The target was a cupin from Streptacidiphilus, possibly a single domain of the protein: MHELPLVAATQLQQARSSSHGRASRLLLHMNMLRTSLIALTKGSVLDEHEAPHAGTLQVLEGKIRLSAESGATLELAAGELAEVPQERHDLLAISDAVVLLTTVTGVSGPEF

The starting nanobody, numbered sequentially along its chain: QVQLVESGGGLVQAEGSLRLSCLVSGDFKDFLVLGWYRQAPGKQREFVARITGDGRKNYADSVRGRFTISKDNSKKTLYLQMGSLQPEDTAVYYCRLWGEGDYWGQGTQVTVSS

Here is the predicted structure of the unmutated complex.
């Protein structure tokens, strides 16, 4: 069991000391299912990469924007949940943000 | 509305240098991130360099030490100084602004001959 508010606060502190402005922690790893908490400081970017086989993205704190290779965008704020896009995409932290990423892996493609 | 116009591309021999410029019209001071991307023929678009509003700079490993990103707020211009150019740097280079929206320039061709 993980206390998400505590993990979020810890990871945000670590993100502020990182040159890339992000810090992540793997919370659950159950065969092909992984759940990670990712903290990002305002203006930090997770660069474009291939979509996982399947995944969900939940915003715990702050606001982020997903931008797909097709040009489609999606903004998510705290309390919102969406599918991870099934095309190459990147993620921008519009504010300091914390997200919970759950993916299915071991079938194809790199992780989020 | 924000518009981005790149310039400074062209043909250069290996080991040469170029300086790319990106003129930003509109709400320049509202950006979160300014950056350069490139796309070579037959390849996926890739990150090259970025600068955040607070001045943090990041580079792709393939260009670190050879390229320098900078900006001039008074001229509303983003720069990419490219040194030690190699044929593998041949691509269309795009500037990008993240702010209220996500904006791309039309690109400028850089061709490095051997």
């Amino acid at each position: 069991m993980h206390e998400l508010p505590l993990v979020a606060a810890t990871q945000l502190q670590q993100a502020r000391s990182s040159s890339h402005g992000r810090a992540s922690r793997l919370l659950l790893h159950m065969n092909m299912l992984r759940t990670s908490l990712i903290a990002l400081t305002k203006g930090s970017v997770l660069d474009e990469h291939e979509a996982p086989h399947a995944g969900t993205l939940q915003v715990l704190e702050g606001k982020i924007r997903l931008s797909a290779e097709s040009g489609a965008t999606l903004e998510l704020a705290a309390g919102e949940l969406a599918e991870v896009p099934q095309e190459r995409h990147d993620l921008l932290a519009i504010s300091d943000a914390v997200v919970l990423l759950t993916t299915v892996t071991g079938v194809s493609g790199p992780e989020f | 509305q924000v518009q981005l116009v790149e310039s400074g591309g062209g043909l250069v021999q290996a080991e040469g240098s170029l300086r790319l410029s990106c003129l930003v019209s509109g709400d320049f001071k509202d950006f979160l991130v300014l950056g350069w991307y490139r796309q070579a023929p037959g390849k996926q678009r890739e990150f090259v360099a970025r600068i955040t509003g607070d001045g943090r700079k990041n580079y792709a490993d393939s260009v670190r030490g050879r390229f320098t990103i900078s900006k001039d707020n008074s001229k509303k211009t983003l720069y990419l100084q490219m040194g030690s150019l190699q044929p593998e740097d041949t691509a269309v280079y795009y500037c990008r602004l993240w702010g209220e929206g996500d904006y791309w320039g039309q690109g400028t061709q850089v061709t490095v001959s051997s």

All structures and binding changes described here were predicted by computation, and none was observed experimentally.

Round 1 combined N58H in CDR2 with W98L, G101Y and D102Q in CDR3. The binder's Asn58 had grazed target Ser19 and His20, and its Trp98 had rested on target Val45 and Leu92. Its Gly101 had brushed target Arg65, and its Asp102 had hydrogen-bonded to target Ser67. These replacements rendered the binder far less potent in the prediction. No reliable docking emerged, and no single change could be blamed. The starting design remained the parent sequence, the best so far.

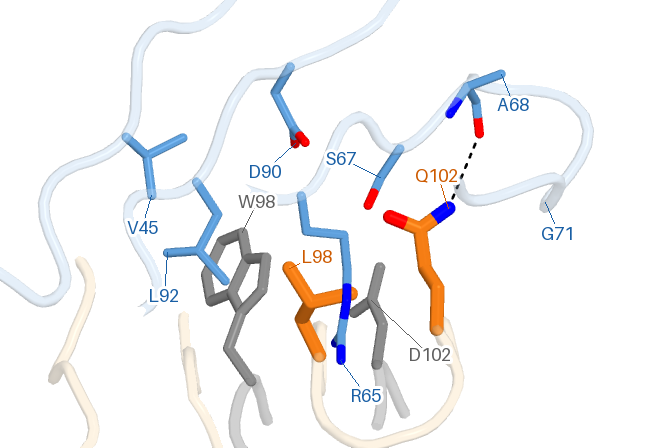
W98L and D102Q near target Val45, Arg65, Ser67 and Leu92, with old side chains gray, new ones orange and target residues blue. Each close-up shows one of several predicted models, with close polar atoms joined by dashes; some don't hold up in repeat predictions, and the text doesn't count them.

Round 2 tried K57T at a CDR2 lysine that had no steady contact with the target. The computed verdict was an improved binder, and it became the parent sequence. Threonine made no lasting contact either, so the contacts did not explain the gain.

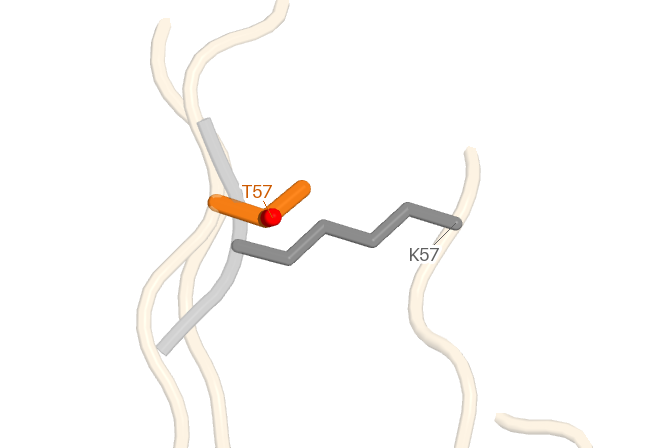
K57T, with no target residue close enough to draw.

Round 3 introduced L32S in CDR1, where leucine had lain against target Lys42, Leu92 and Ile94. The variant was a far weaker predicted hit than the parent sequence, and the model could not place it confidently. Small, polar serine probably could not cover that largely hydrophobic patch.

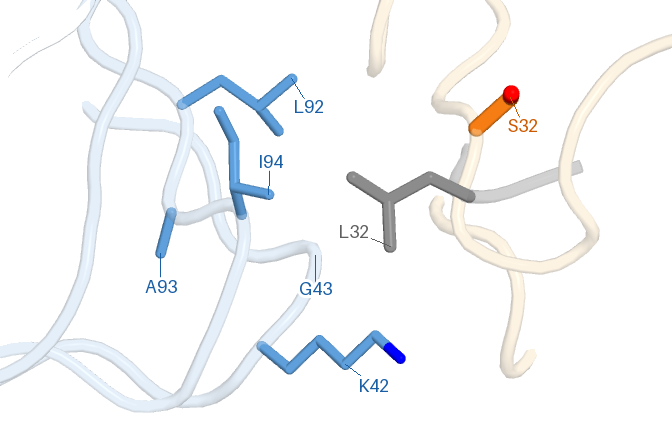
L32S beside target Lys42, Leu92 and Ile94.

Round 4 made G101W at the CDR3 glycine that brushed target Arg65. This design underperformed the parent sequence in the calculation. Tryptophan still only skimmed target Arg65, so it added bulk without useful packing, and perhaps cost the loop some of glycine's backbone freedom.

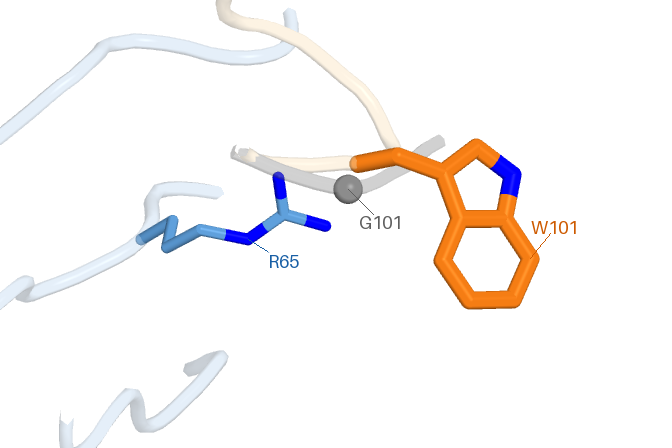
G101W beside target Arg65.

Round 5 tested W98M, replacing the CDR3 ring that rested on target Val45 and Leu92. With W98M in place, predicted binding rose, and the replacement was carried forward. Methionine kept the contact with target Val45, though not with Leu92. Its flexible, nonpolar chain may have settled onto this strand surface more easily than a rigid ring.

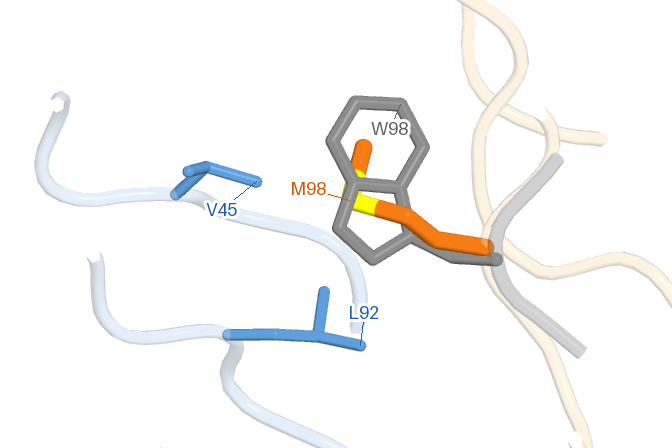
W98M with target Val45 and Leu92.

Round 6 brought F31L to a CDR1 phenylalanine with no persistent target contact. It rendered the binder neither more nor less potent in the model and was not kept. The new leucine also stayed off the target. The neighbouring binder Leu32 picked up packing on target Leu92, without evident benefit.

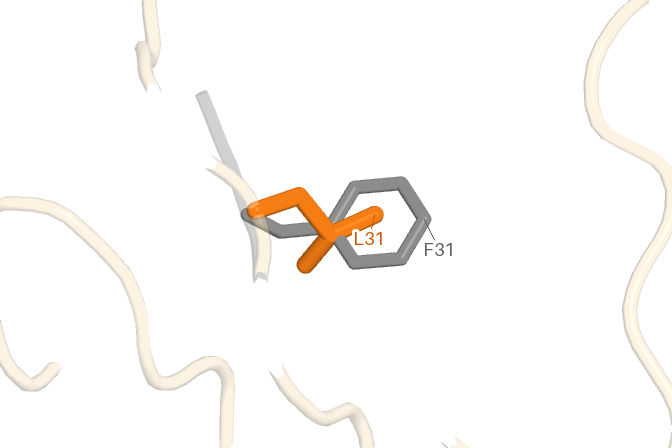
F31L, with no target residue within drawing range.

Round 7 applied R56H in CDR2, where arginine had hydrogen-bonded to the backbone of target Lys42. The predicted verdict was an impaired binder. Histidine bonded to the backbone of target Ser19 instead. The shorter side chain probably could not reach the original partner, and the new bond seemed a poor exchange.

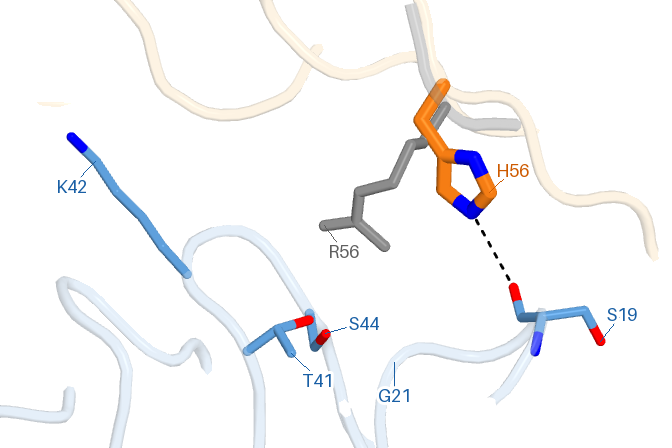
R56H among target Ser19, Thr41, Lys42 and Ser44.

Round 8 returned to CDR3 with M98L, replacing the methionine that lay on target Val45. The result was a much weaker computed hit than the parent sequence. Leucine touched target Leu92 but lost Val45. Hydrophobicity alone was apparently not enough, and the shorter, branched chain may have had the wrong shape to reach that valine.

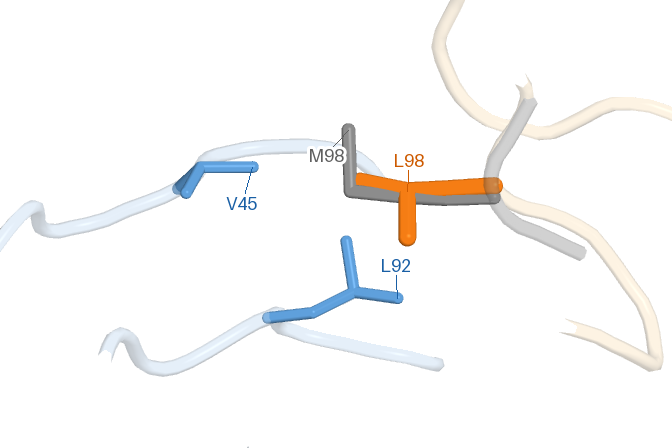
M98L with target Val45 and Leu92.

Round 9 made R50L in CDR2, where arginine had both pressed against target Val45 and formed a salt bridge with target Asp47. In the prediction it fell far short of the parent sequence. No trustworthy binding arrangement was found. Leucine could imitate arginine's nonpolar stem but not its charged tip, which suggested that the salt bridge mattered.

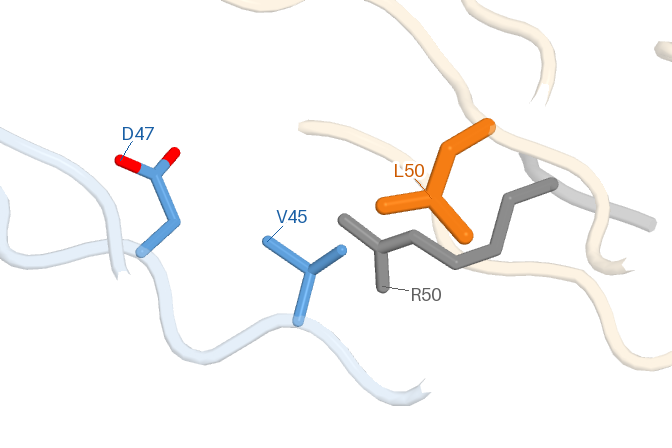
R50L beside target Val45 and Asp47.

Round 10 tried R96H at the CDR3 arginine that formed a salt bridge with target Asp90. With histidine there, modelled binding dropped sharply, and the binder's placement became uncertain. Histidine is shorter and mostly uncharged at neutral pH, so it probably could not sustain the pairing.

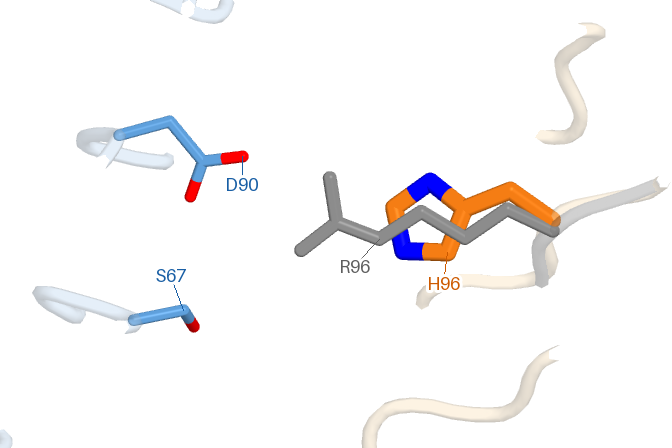
R96H near target Ser67 and Asp90, with the variant laid onto the earlier design's pose.

Round 11 combined R56W, N58H, G99F and D102P. In CDR2, Arg56 had bonded to the backbone of target Lys42, and Asn58 had grazed target Ser19 and His20. In CDR3, Gly99 had made a backbone hydrogen bond with target Arg65, and Asp102 had bonded to target Ser67. The set rendered the binder far less potent by prediction, with no dependable docking. Lost hydrogen bonds or a distorted CDR3 were plausible causes, but the effects could not be separated.

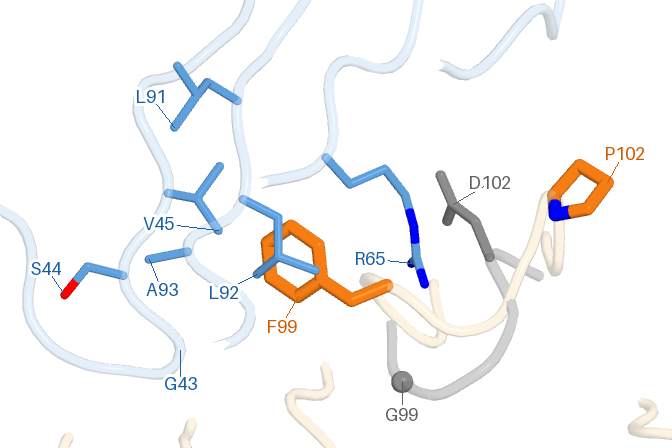
G99F and D102P near target Val45, Arg65 and Leu92, with the variant laid onto the earlier design's pose.

Round 12 introduced Y59Q at a CDR2 tyrosine that did not consistently touch the target. The model's verdict was a roughly equivalent binder, and the parent sequence stood. Glutamine found no steady partner either, consistent with a position outside the interface.

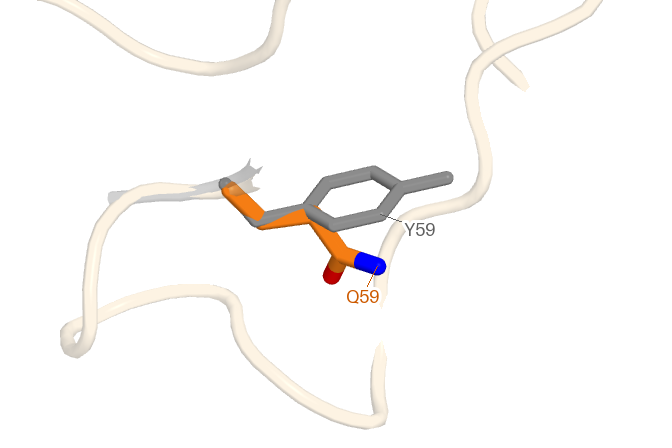
Y59Q, with no target residue near enough to show.

Round 13 tested M98F, again replacing the CDR3 methionine on target Val45. This was a weaker predicted hit than the parent sequence. Phenylalanine contacted both target Val45 and Leu92, as tryptophan had, yet both rings trailed methionine. How the side chain fitted seemed to matter more than how much it touched.

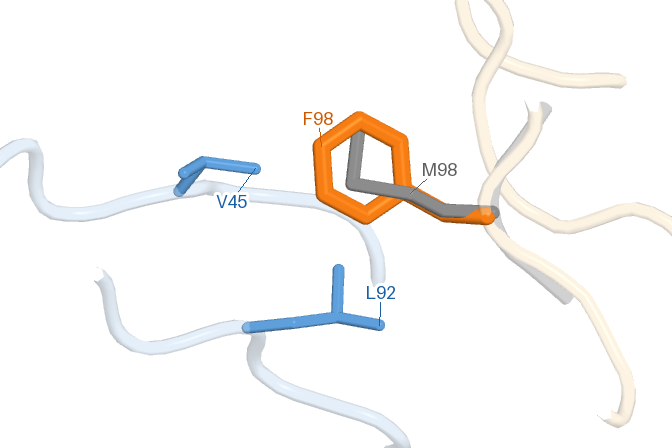
M98F with target Val45 and Leu92.

Round 14 joined V33A and L34M in CDR1, N58D in CDR2 and E100D in CDR3. The binder's Val33 had packed against target Gly43, while its Leu34 had no steady contact. Its Asn58 had grazed target Ser19 and His20, and its Glu100 had made a backbone hydrogen bond with target Arg65. The set outperformed the parent sequence in the calculation and took its place.

The binder's new Asp58 packed against and hydrogen-bonded to target His20, and formed a salt bridge with target Arg22. Its Ala33 only skimmed target Gly43, its Met34 stayed off the target, and its Asp100 kept the backbone bond. Elsewhere, binder Leu32 gained packing on target Leu92, and binder Arg56 gained a bond to target Ser44. Against this, binder Asp102 lost its bond to target Ser67, and binder Arg50 came close to the like-charged target Arg22. An acid suited this basic spot, but N58D was never tested alone, so the credit belonged to the whole set.

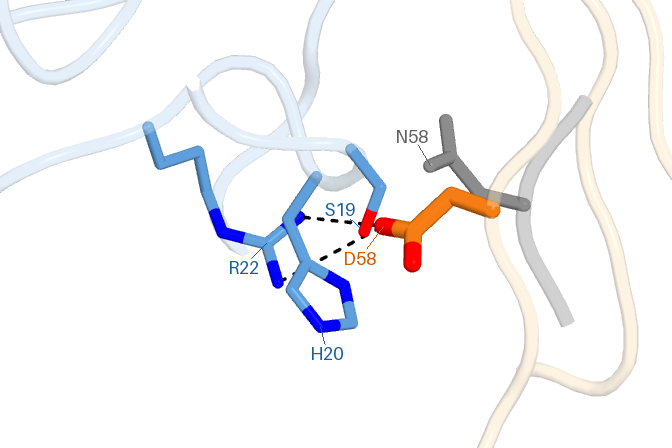
N58D with target Ser19, His20 and Arg22.

Round 15 combined L32R, R56K, R96L and D100E. The binder's Leu32 had covered target Lys42, Leu92 and Ile94, and its Arg56 had bonded to target Thr41, Ser44 and the Lys42 backbone. Its Arg96 had paired with target Asp90, and its Asp100 had made the backbone bond with target Arg65. With these replacements in place, predicted binding fell steeply, and no credible complex emerged. Putting charge on a hydrophobic patch and removing a salt bridge were both possible causes.

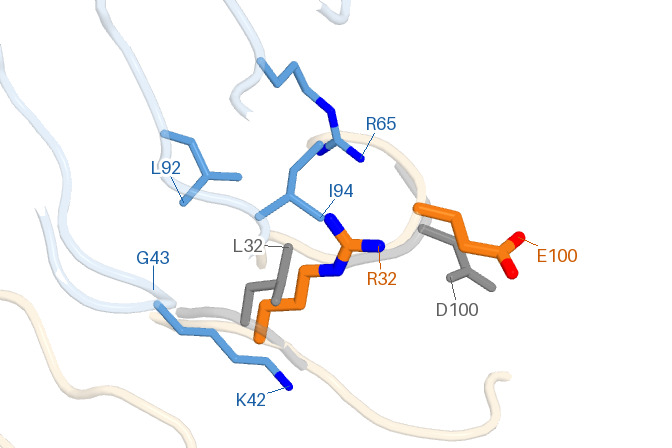
L32R and D100E near target Lys42, Arg65, Leu92 and Ile94, with the variant laid onto the earlier design's pose.

Round 16 made L32H, R96Q, G99S and G101M. The binder's Leu32 had covered the same patch, and its Arg96 had paired with target Asp90. Its Gly99 had bonded through the backbone to target Arg65, which its Gly101 had brushed. The replacements rendered the binder much less potent in the model, which could not dock it confidently. This agreed with the earlier single changes at binder positions 32 and 96, without isolating a cause.

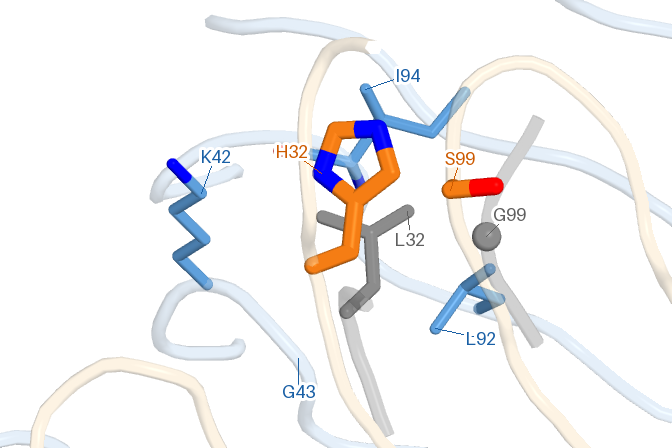
L32H and G99S near target Lys42, Gly43, Leu92 and Ile94.

The best design overall came from round 14 and carried V33A, L34M, K57T, N58D, W98M and E100D. It was predicted to bind far better than the start, with moderate confidence in the modelled interface. Its sequence was: QVQLVESGGGLVQAEGSLRLSCLVSGDFKDFLAMGWYRQAPGKQREFVARITGDGRTDYADSVRGRFTISKDNSKKTLYLQMGSLQPEDTAVYYCRLMGDGDYWGQGTQVTVSS

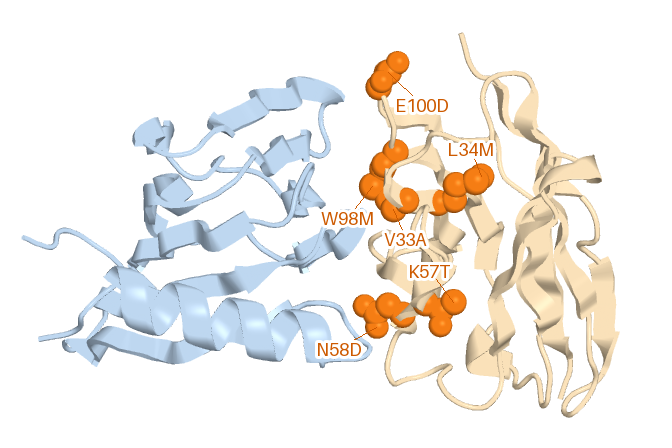
The final complex, with the target pale blue, the binder pale orange and side chains that differ from the start shown as orange spheres.

For this target, the predictions favored nonpolar packing supported by well-placed charges. Binder position 32 suited leucine against target Lys42, Leu92 and Ile94. Position 98 did best with flexible methionine, which reached both target Val45 and Leu92 in the final model. Arginines were favored at binder positions 50 and 96, facing target Asp47 and Asp90, and at 56, bonding to target Thr41, Lys42 and Ser44. Aspartate at binder position 58 complemented target His20 and Arg22, although its support came from a combined change. Binder positions 99 and 100 held target Arg65 through backbone bonds.

The predictions disfavored polar residues at binder position 32, leucine or aromatic rings in place of Met98, tryptophan at 101, and the loss of any of those arginines.